Substitutions in a nanobody against immunity protein Imm1

The target was the bacterial immunity protein Imm1: MDRYQEIWVEGPNDQSLCALINGEVGWLMYLRHKGDTGFSSRNPDYVGAADAEIDYMLNNGQQDWYPASWALPLTLVNQALDYFRSTGTVPPFITWHDDSGD

The starting nanobody was: QVQLVETGGGLVQPGGSLRLSCTASGFSFSHFSVTWYRQAPGKQRELVAVIRFGSDGANYTDSVRGRFTISRDNTKNMVYLQMNSLKPEDTAVYYCNVFRFGSWGQGTQVTVSS

The predicted pose of the binder on its target:
Amino acid sequence: MDRYQEIWVEGPNDQSLCALINGEVGWLMYLRHKGDTGFSSRNPDYVGAADAEIDYMLNNGQQDWYPASWALPLTLVNQALDYFRSTGTVPPFITWHDDSGD
Amino acid sequence: QVQLVETGGGLVQPGGSLRLSCTASGFSFSHFSVTWYRQAPGKQRELVAVIRFGSDGANYTDSVRGRFTISRDNTKNMVYLQMNSLKPEDTAVYYCNVFRFGSWGQGTQVTVSS
């Protein structure tokens, strides 16, 4: 099983949920439609170093780094994926950041 | 909703320099890695440079390493690509993007010819 995964789940009305996974953690992104500014997950229970980062390898070969405080335990990531597969709606148990920048 | 705007391209002689700029309306770059890509006629779009979130860390494809510099100014919501020592093989349309966007901007044309 690869350490890195990029998982996309499409909903019935153009919404989508993406998970970037590195081993036992992952980072979630929710889009309401194509071209959406979207939302990304935060971990309110994070207790590590404030400047720690986690890398992710994308399917196109690009490597990205993001704060470790944004990553969730893999069990919660899988729960969010399963919720979205069954409902097509944003998982309500995830803490979301609005990425609109305004 | 998200609209990507690339600027700064042009015609330049070999050995010359250009500075490309990238911004997105309705989206803040400050919390994401931002990538420059390029596409030459008849070729696939290729990764050129990536600037990491929250740091000055950058990665480059081998053919531009040492010649191109990616940078960001989060107060202006801008990402830049400084291109020095340009070669004819750098001729392409240049695009910026963030991983999860499902669409591309118009790009900016860079032409390097003697």
């Amino acid at each position: 099983m690869d350490r890195y995964q990029e998982i996309w789940v499409e909903g019935p009305n153009d919404q989508s949920l993406c998970a970037l996974i590195n081993g036992e953690v992952g980072w979630l992104m929710y889009l309401r439609h194509k071209g959406d500014t979207g939302f990304s997950s935060r971990n309110p229970d994070y207790v590590g170093a404030a400047d720690a980062e986690i890398d992710y390898m994308l399917n196109n070969g690009q490597q990205d780094w993001y704060p470790a405080s944004w990553a969730l335990p893999l069990t919660l990531v899988n729960q969010a994926l399963d919720y979205f597969r069954s409902t097509g709606t944003v998982p309500p148990f995830i803490t979301w950041h609005d990425d609109s920048g305004d | 909703q998200v609209q990507l705007v690339e600027t700064g391209g042009g015609l330049v002689q070999p050995g010359g320099s250009l500075r490309l700029s990238c911004t997105a309306s309705g989206f803040s770059f400050s919390h994401f890695s931002v990538t420059w890509y390029r596409q030459a006629p008849g070729k696939q779009r290729e990764l050129v440079a990536v600037i990491r979130f929250g740091s000055d860390g950058a990665n480059y494809t081998d053919s531009v390493r040492g010649r191109f510099t990616i940078s960001r100014d989060n107060t202006k919501n801008m990402v830049y690509l400084q291109m020095n020592s340009l070669k004819p093989e750098d001729t392409a349309v240049y695009y910026c993007n963030v991983f999860r966007f499902g669409s591309w901007g118009q790009g900016t044309q860079v032409t390097v010819s003697s």

The site lay across the target's strands and nearby loops. In CDR3, binder F99 rested on a hydrophobic patch of target W8, L20, M29 and L58, while binder R100 formed a salt bridge with target D99. CDR1 and CDR2 met the target stretch from Q62 to W70, and framework V2 lay against target G35 and T37. Residues are numbered sequentially along each chain, without an antibody numbering scheme.

All structures and binding effects here were predicted by a model, and none was measured. Each candidate was built on the running best and compared with it, and substitutions always refer to the binder.

The first candidate, F29L+F101L, replaced phenylalanines in CDR1 and CDR3 that had no steady contact with the target. It came out behind in the prediction and was dropped. The model could not place it reliably, so contacts offered no explanation, though either ring may have supported its own loop.

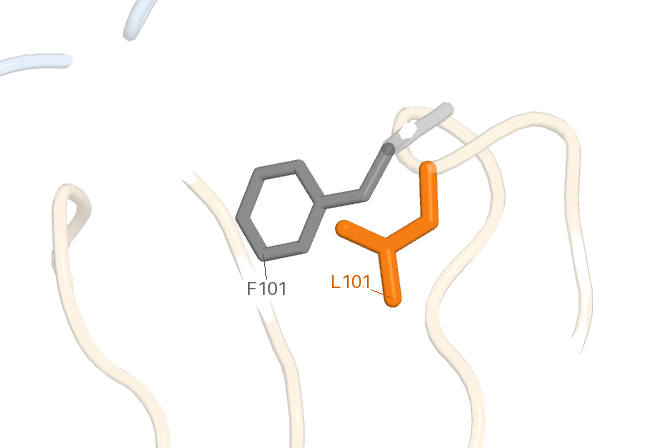
F101L, with no target residue near enough to draw; close-ups show old side chains in gray, new ones in orange and target residues in blue. Only one of the repeated predictions is pictured each time, with dashes for its possible hydrogen bonds; a bond that most other predictions lack is treated as absent in the text.

G26L+S28R changed CDR1, where G26 had grazed target T37 and S100, and S28 had grazed target D99, S100 and G101. Predicted binding was essentially unchanged, and neither was kept. L26 made a backbone hydrogen bond with target G101 and R28 leaned on the same residue, apparently adding little at this edge of the site.

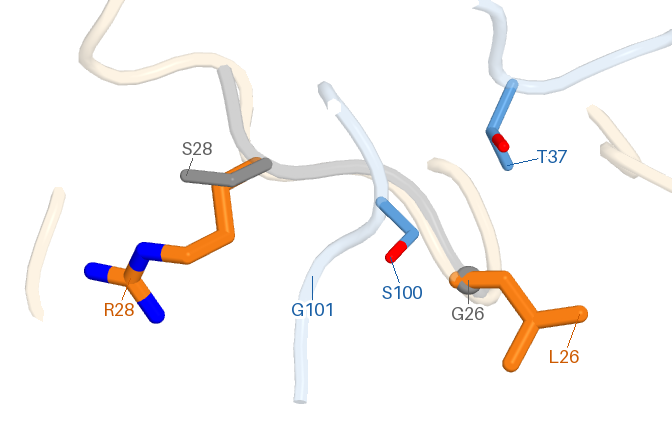
G26L and S28R with target T37, S100 and G101.

F27Y+F99Y added a hydroxyl to both F27 in CDR1, which touched target T37, and F99, which sat on the hydrophobic patch. The pair was predicted to diminish binding and was discarded. No trustworthy pose emerged. Burying a hydroxyl among greasy side chains can be costly, but the effect of Y99 could not be separated from that of Y27.

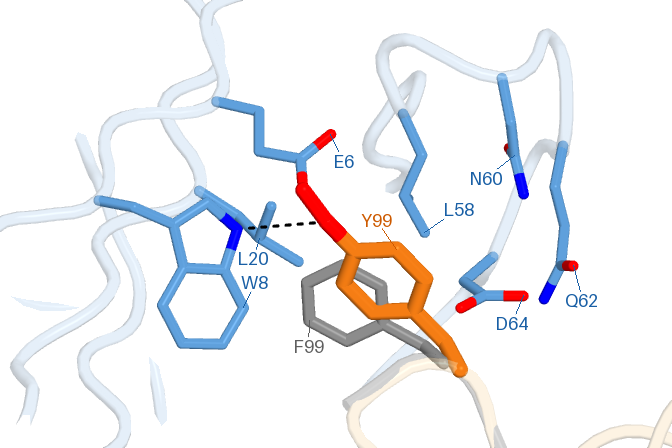
F99Y with target residues including W8, L20 and L58.

Next came S33N+R52W. S33 in CDR1 had a backbone hydrogen bond with target Y66, and R52 in CDR2 lay against target W65. The result was a large predicted gain, and this candidate became the running best. N33 hydrogen-bonded to target D64 and Y66, while W52 lay against target Q63 and W65 and bonded to the Q63 backbone. An amide suited to polar partners and a broad ring beside a tryptophan could each have helped, evidently outweighing lost contacts with target W27 and W70.

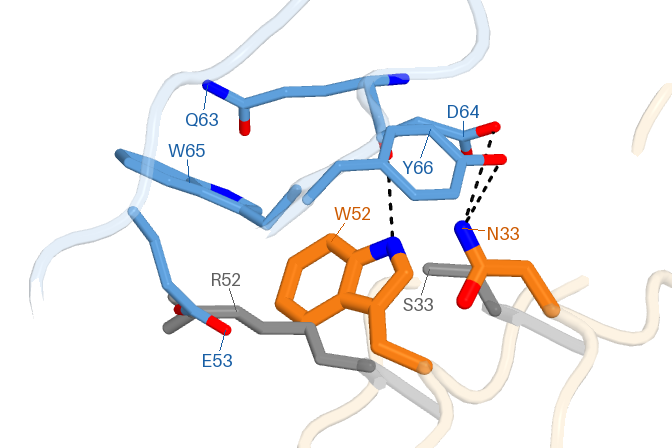
S33N and R52W with target E53 and Q63 through Y66.

G102K+S103R put positive charges into CDR3, where G102 had brushed target G35 and S103 had no steady partner. The prediction hardly moved, so the running best stayed. K102 reached target W8 and R103 touched target G35, but neither formed a salt bridge, which may explain the lack of benefit.

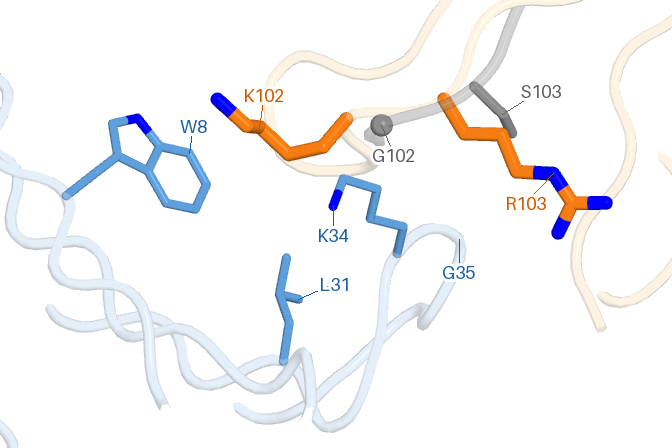
G102K and S103R with target W8, L31, K34 and G35.

G54F placed a ring at a CDR2 glycine that had no lasting target contact. It was predicted to boost binding and was carried forward. F54 settled against target D51, E53 and P67. As a lone substitution it could take the credit, probably because it covered unused surface, and aromatic rings sit well against proline.

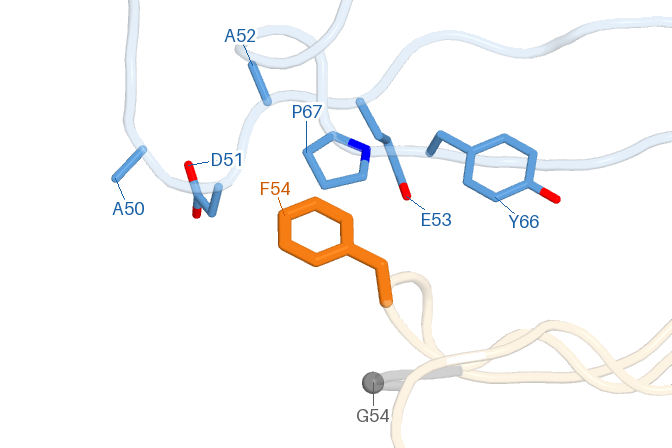
G54F with target A50 through E53, Y66 and P67.

F54W+F99K enlarged that ring and put a charge at F99, which then touched target E6, W8, C18, L20, M29 and L58. This candidate fell far behind in the prediction and was rejected. W54 kept target E53 and P67 but lost D51. K99 formed a salt bridge with target E6 and touched L58 and N60, abandoning most of the patch. The ion pair was probably poor compensation for that hydrophobic contact, although W54 may have contributed to the loss.

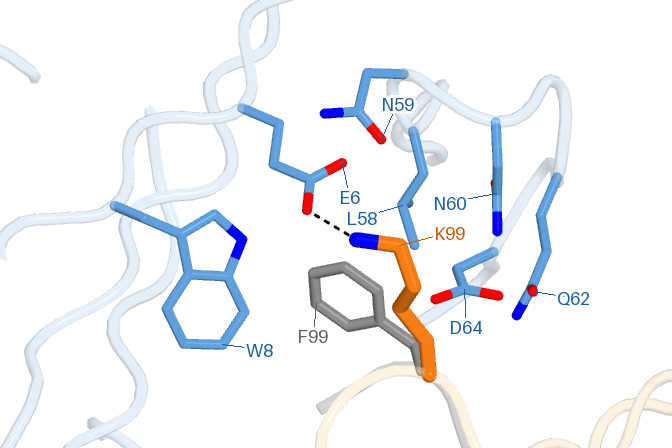
F99K with target residues including E6, W8, L58 and N60.

In G26N+G102K, the outgoing glycines had only skimmed the target, G26 at T37 and G102 at K34 and G35. The candidate was superior by the score and became the running best. N26 had no steady contact, whereas K102 lay along target W8, L31 and K34, formed a salt bridge with E10 and hydrogen-bonded to S16. Lysine suited this spot, with a hydrocarbon stem for the nonpolar residues and a charged tip for the acid. It was the likelier contributor, but it was never tested alone, and it had found no such network alongside R103 in an earlier background.

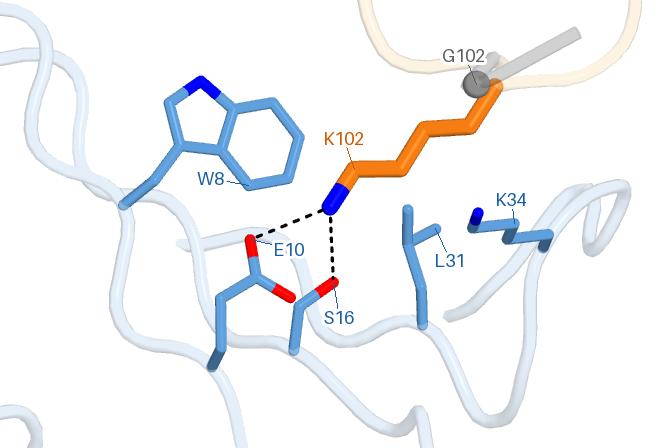
G102K with target W8, E10, S16, L31 and K34.

N33K+V50L altered N33, which hydrogen-bonded to target D64, Y66 and the W65 backbone, and V50 in CDR2, which touched target Q62. A large predicted loss followed, and both were set aside. L50 still touched target Q62. K33 gained a salt bridge with target D64 and a hydrogen bond to Q62 but gave up W65 and Y66, suggesting that a compact amide fitted here better than a long cation.

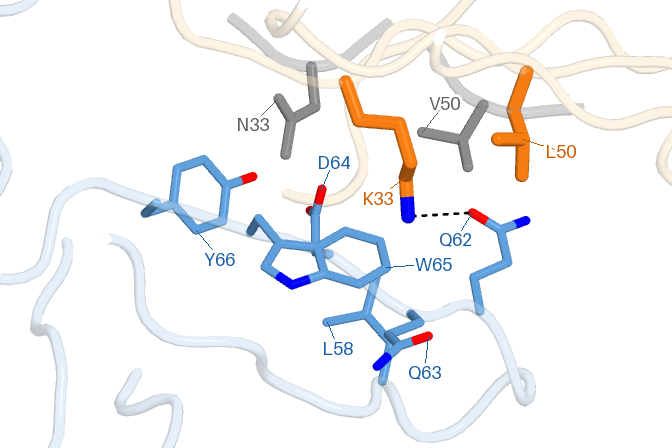
N33K and V50L with target L58 and Q62 through Y66.

F32D+N33T changed the same asparagine and its CDR1 neighbor F32, which rested against target D99. The pair was predicted to be very harmful and was not kept. D32 had no steady contact, and T33 touched target D64 without the hydrogen bonds of asparagine. Those missing bonds, or an acid placed near target D99, could have accounted for the result.

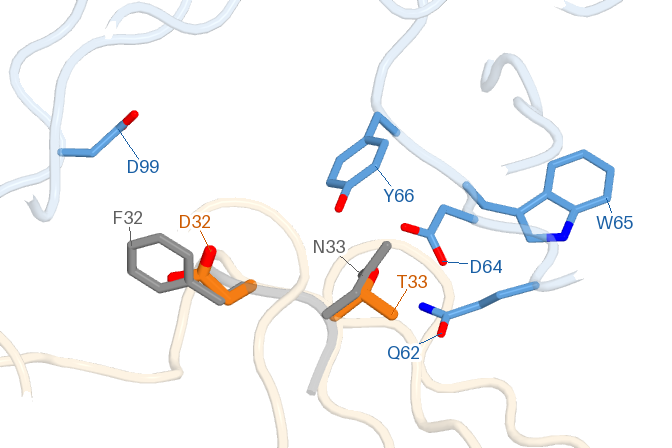
F32D and N33T with target Q62, D64, W65, Y66 and D99.

H31K+T35L involved CDR1 residues H31, which touched target D102, and T35, which hydrogen-bonded to target Q62. It proved far inferior by the score, leaving the running best in place. K31 still touched target D102, without a salt bridge, and L35 met target Q62 but could not hydrogen-bond through its side chain. Losing the threonine hydroxyl was a plausible cause, though it was not isolated.

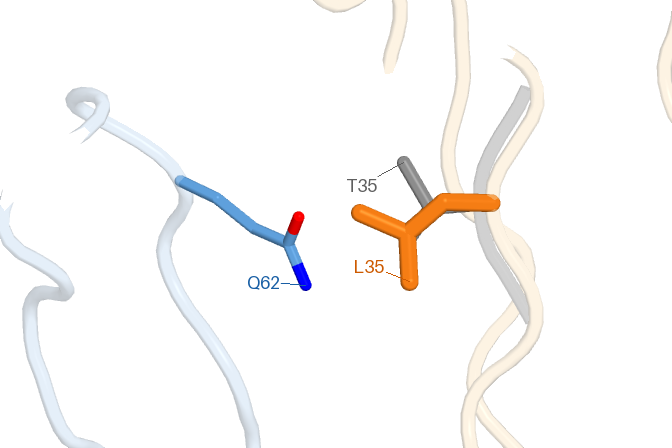
T35L with target Q62.

V50N made the valine beside target Q62 polar. It was predicted to be harmless but no better, and was not adopted. N50 kept that contact and added hydrogen bonds to target D64 and the Q63 backbone. These may only have repaid the cost of stripping water from the amide.

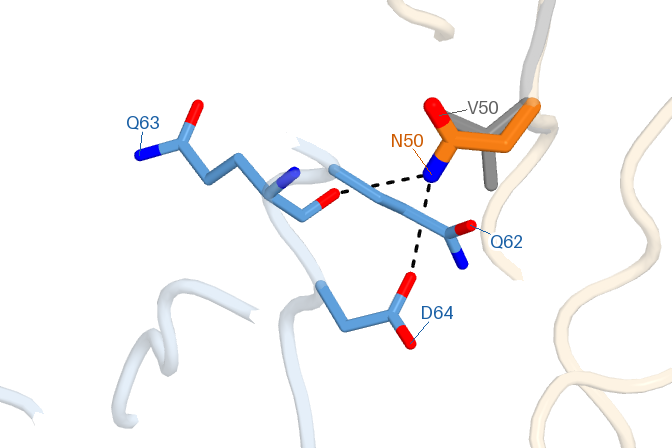
V50N with target Q62, Q63 and D64.

H31Q replaced the histidine that touched target D102. Predicted binding stayed level, and H31 was retained. Q31 had no steady partner, implying that the contact was worth little and pointing further toward T35L as the trouble in H31K+T35L.

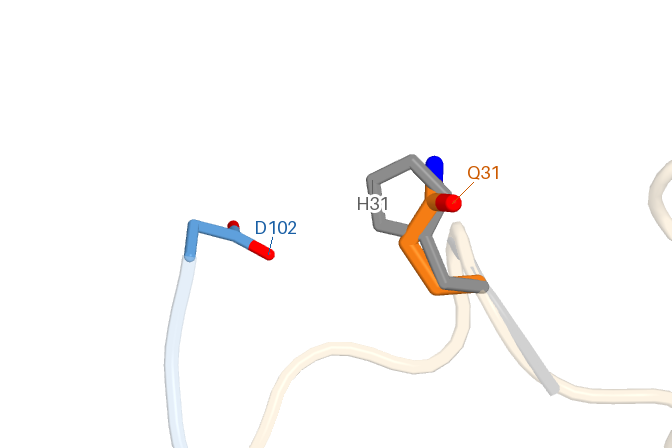
H31Q with target D102.

S103A removed the hydroxyl from a CDR3 serine that only brushed target G35. It made no appreciable difference to the prediction and was not carried forward. A103 brushed the same glycine, as expected for a peripheral position.

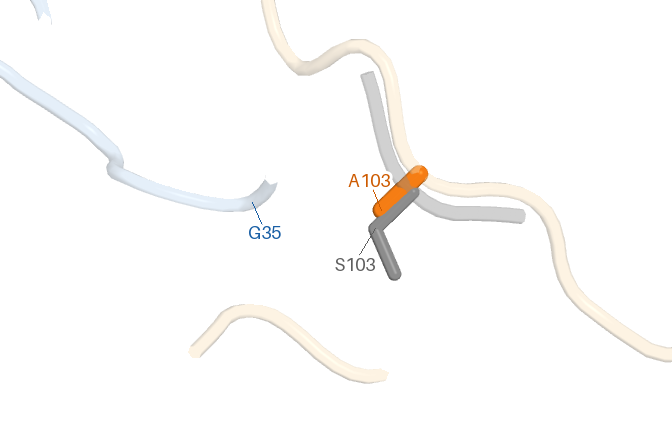
S103A with target G35.

F54I+F99S removed the rings of F54, against target D51, E53 and P67, and F99, against target C18, L20, M29 and L58. The predicted loss was large, and the candidate was dropped. I54 still found target E53, W65, Y66 and P67, but S99 only grazed target L58 and D64. Leaving the hydrophobic patch uncovered was the likelier cause.

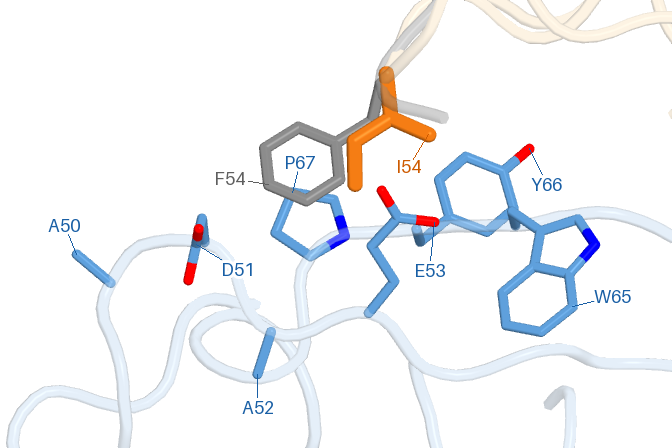
F54I with target A50 through E53 and W65 through P67.

V50E+W52Y changed V50, beside target Q62, and W52, against target Q63 and W65. It came out behind in the prediction, so both original residues stayed. E50 hydrogen-bonded to target Q62 but brought its negative charge close to target D64. Y52 kept W65 and the backbone bond on the target but lost its broader contact with Q63, and binder N33 lost its bonds to target D64 and Y66. Repulsion, the smaller ring or both may have unsettled this region.

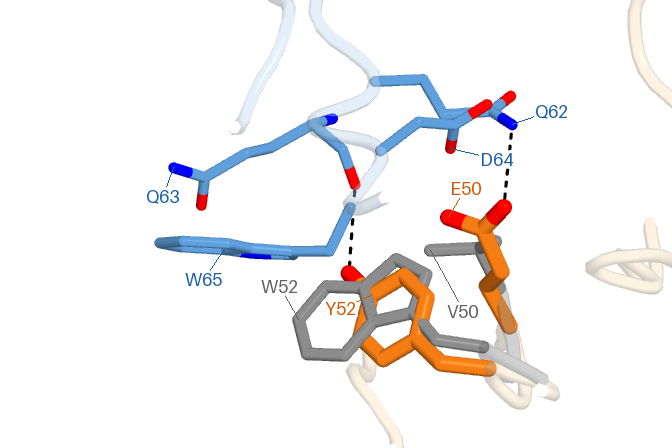
V50E and W52Y with target Q62 through W65.

N33A+R100Q removed the hydrogen-bonding amide at 33 and the charge of R100, which lay along target W8, M29 and L31, bonded to the T37 backbone and paired with D99. The combination was predicted to diminish binding sharply and was rejected. A33 kept only a backbone hydrogen bond with target Y66, and Q100 touched only target M29. Both polar networks were stripped at once, so their shares of the loss were unknown.

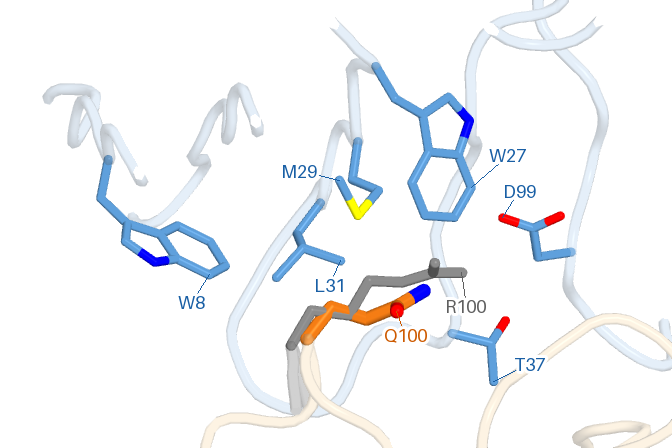
R100Q with target W8, W27, M29, L31, T37 and D99.

The best design overall carried G26N+S33N+R52W+G54F+G102K. It came out far ahead of the starting nanobody in the prediction, with a confidently modelled interface.

Its sequence was: QVQLVETGGGLVQPGGSLRLSCTASNFSFSHFNVTWYRQAPGKQRELVAVIWFFSDGANYTDSVRGRFTISRDNTKNMVYLQMNSLKPEDTAVYYCNVFRFKSWGQGTQVTVSS

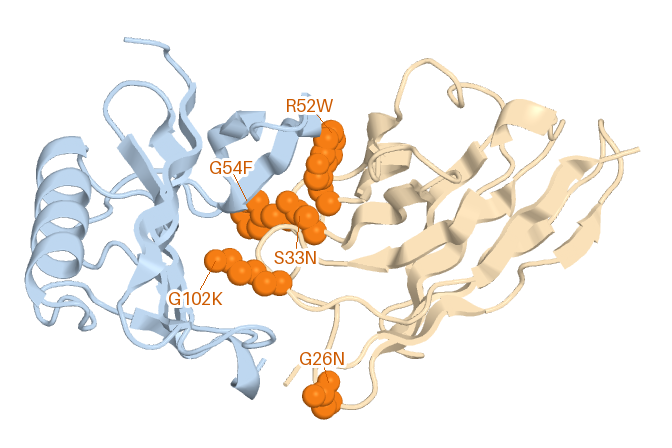
The final complex, with the target in pale blue, the binder in pale orange and side chains that differ from the start as orange spheres.

In CDR3, the predictions favored phenylalanine at binder 99 over the target's hydrophobic patch of C18, L20, M29 and L58. They also favored long, positively charged side chains nearby, with R100 reaching target D99 and K102 reaching target E10. Along the target stretch from Q62 to P67, they favored small hydrogen-bonding residues in CDR1, namely N33 for target D64 and Y66 and T35 for target Q62. CDR2 did best with aromatic rings, W52 against target Q63 and W65 and F54 against target D51, E53 and P67. Only F54 was shown to give a predicted gain by itself, and the other preferences were inferred from paired substitutions.

On that evidence, the predictions argued against polar or charged residues at binder 99, replacing N33 or R100, losing the hydroxyl at 35, and placing acids at 32 or 50 near the target's aspartates. Binder positions 31 and 103 tolerated mild changes, and 50 accepted a neutral amide. Added hydrogen bonds or salt bridges did not guarantee a predicted gain, and candidates fared best when new contacts left the hydrophobic core and its neighboring polar bonds intact.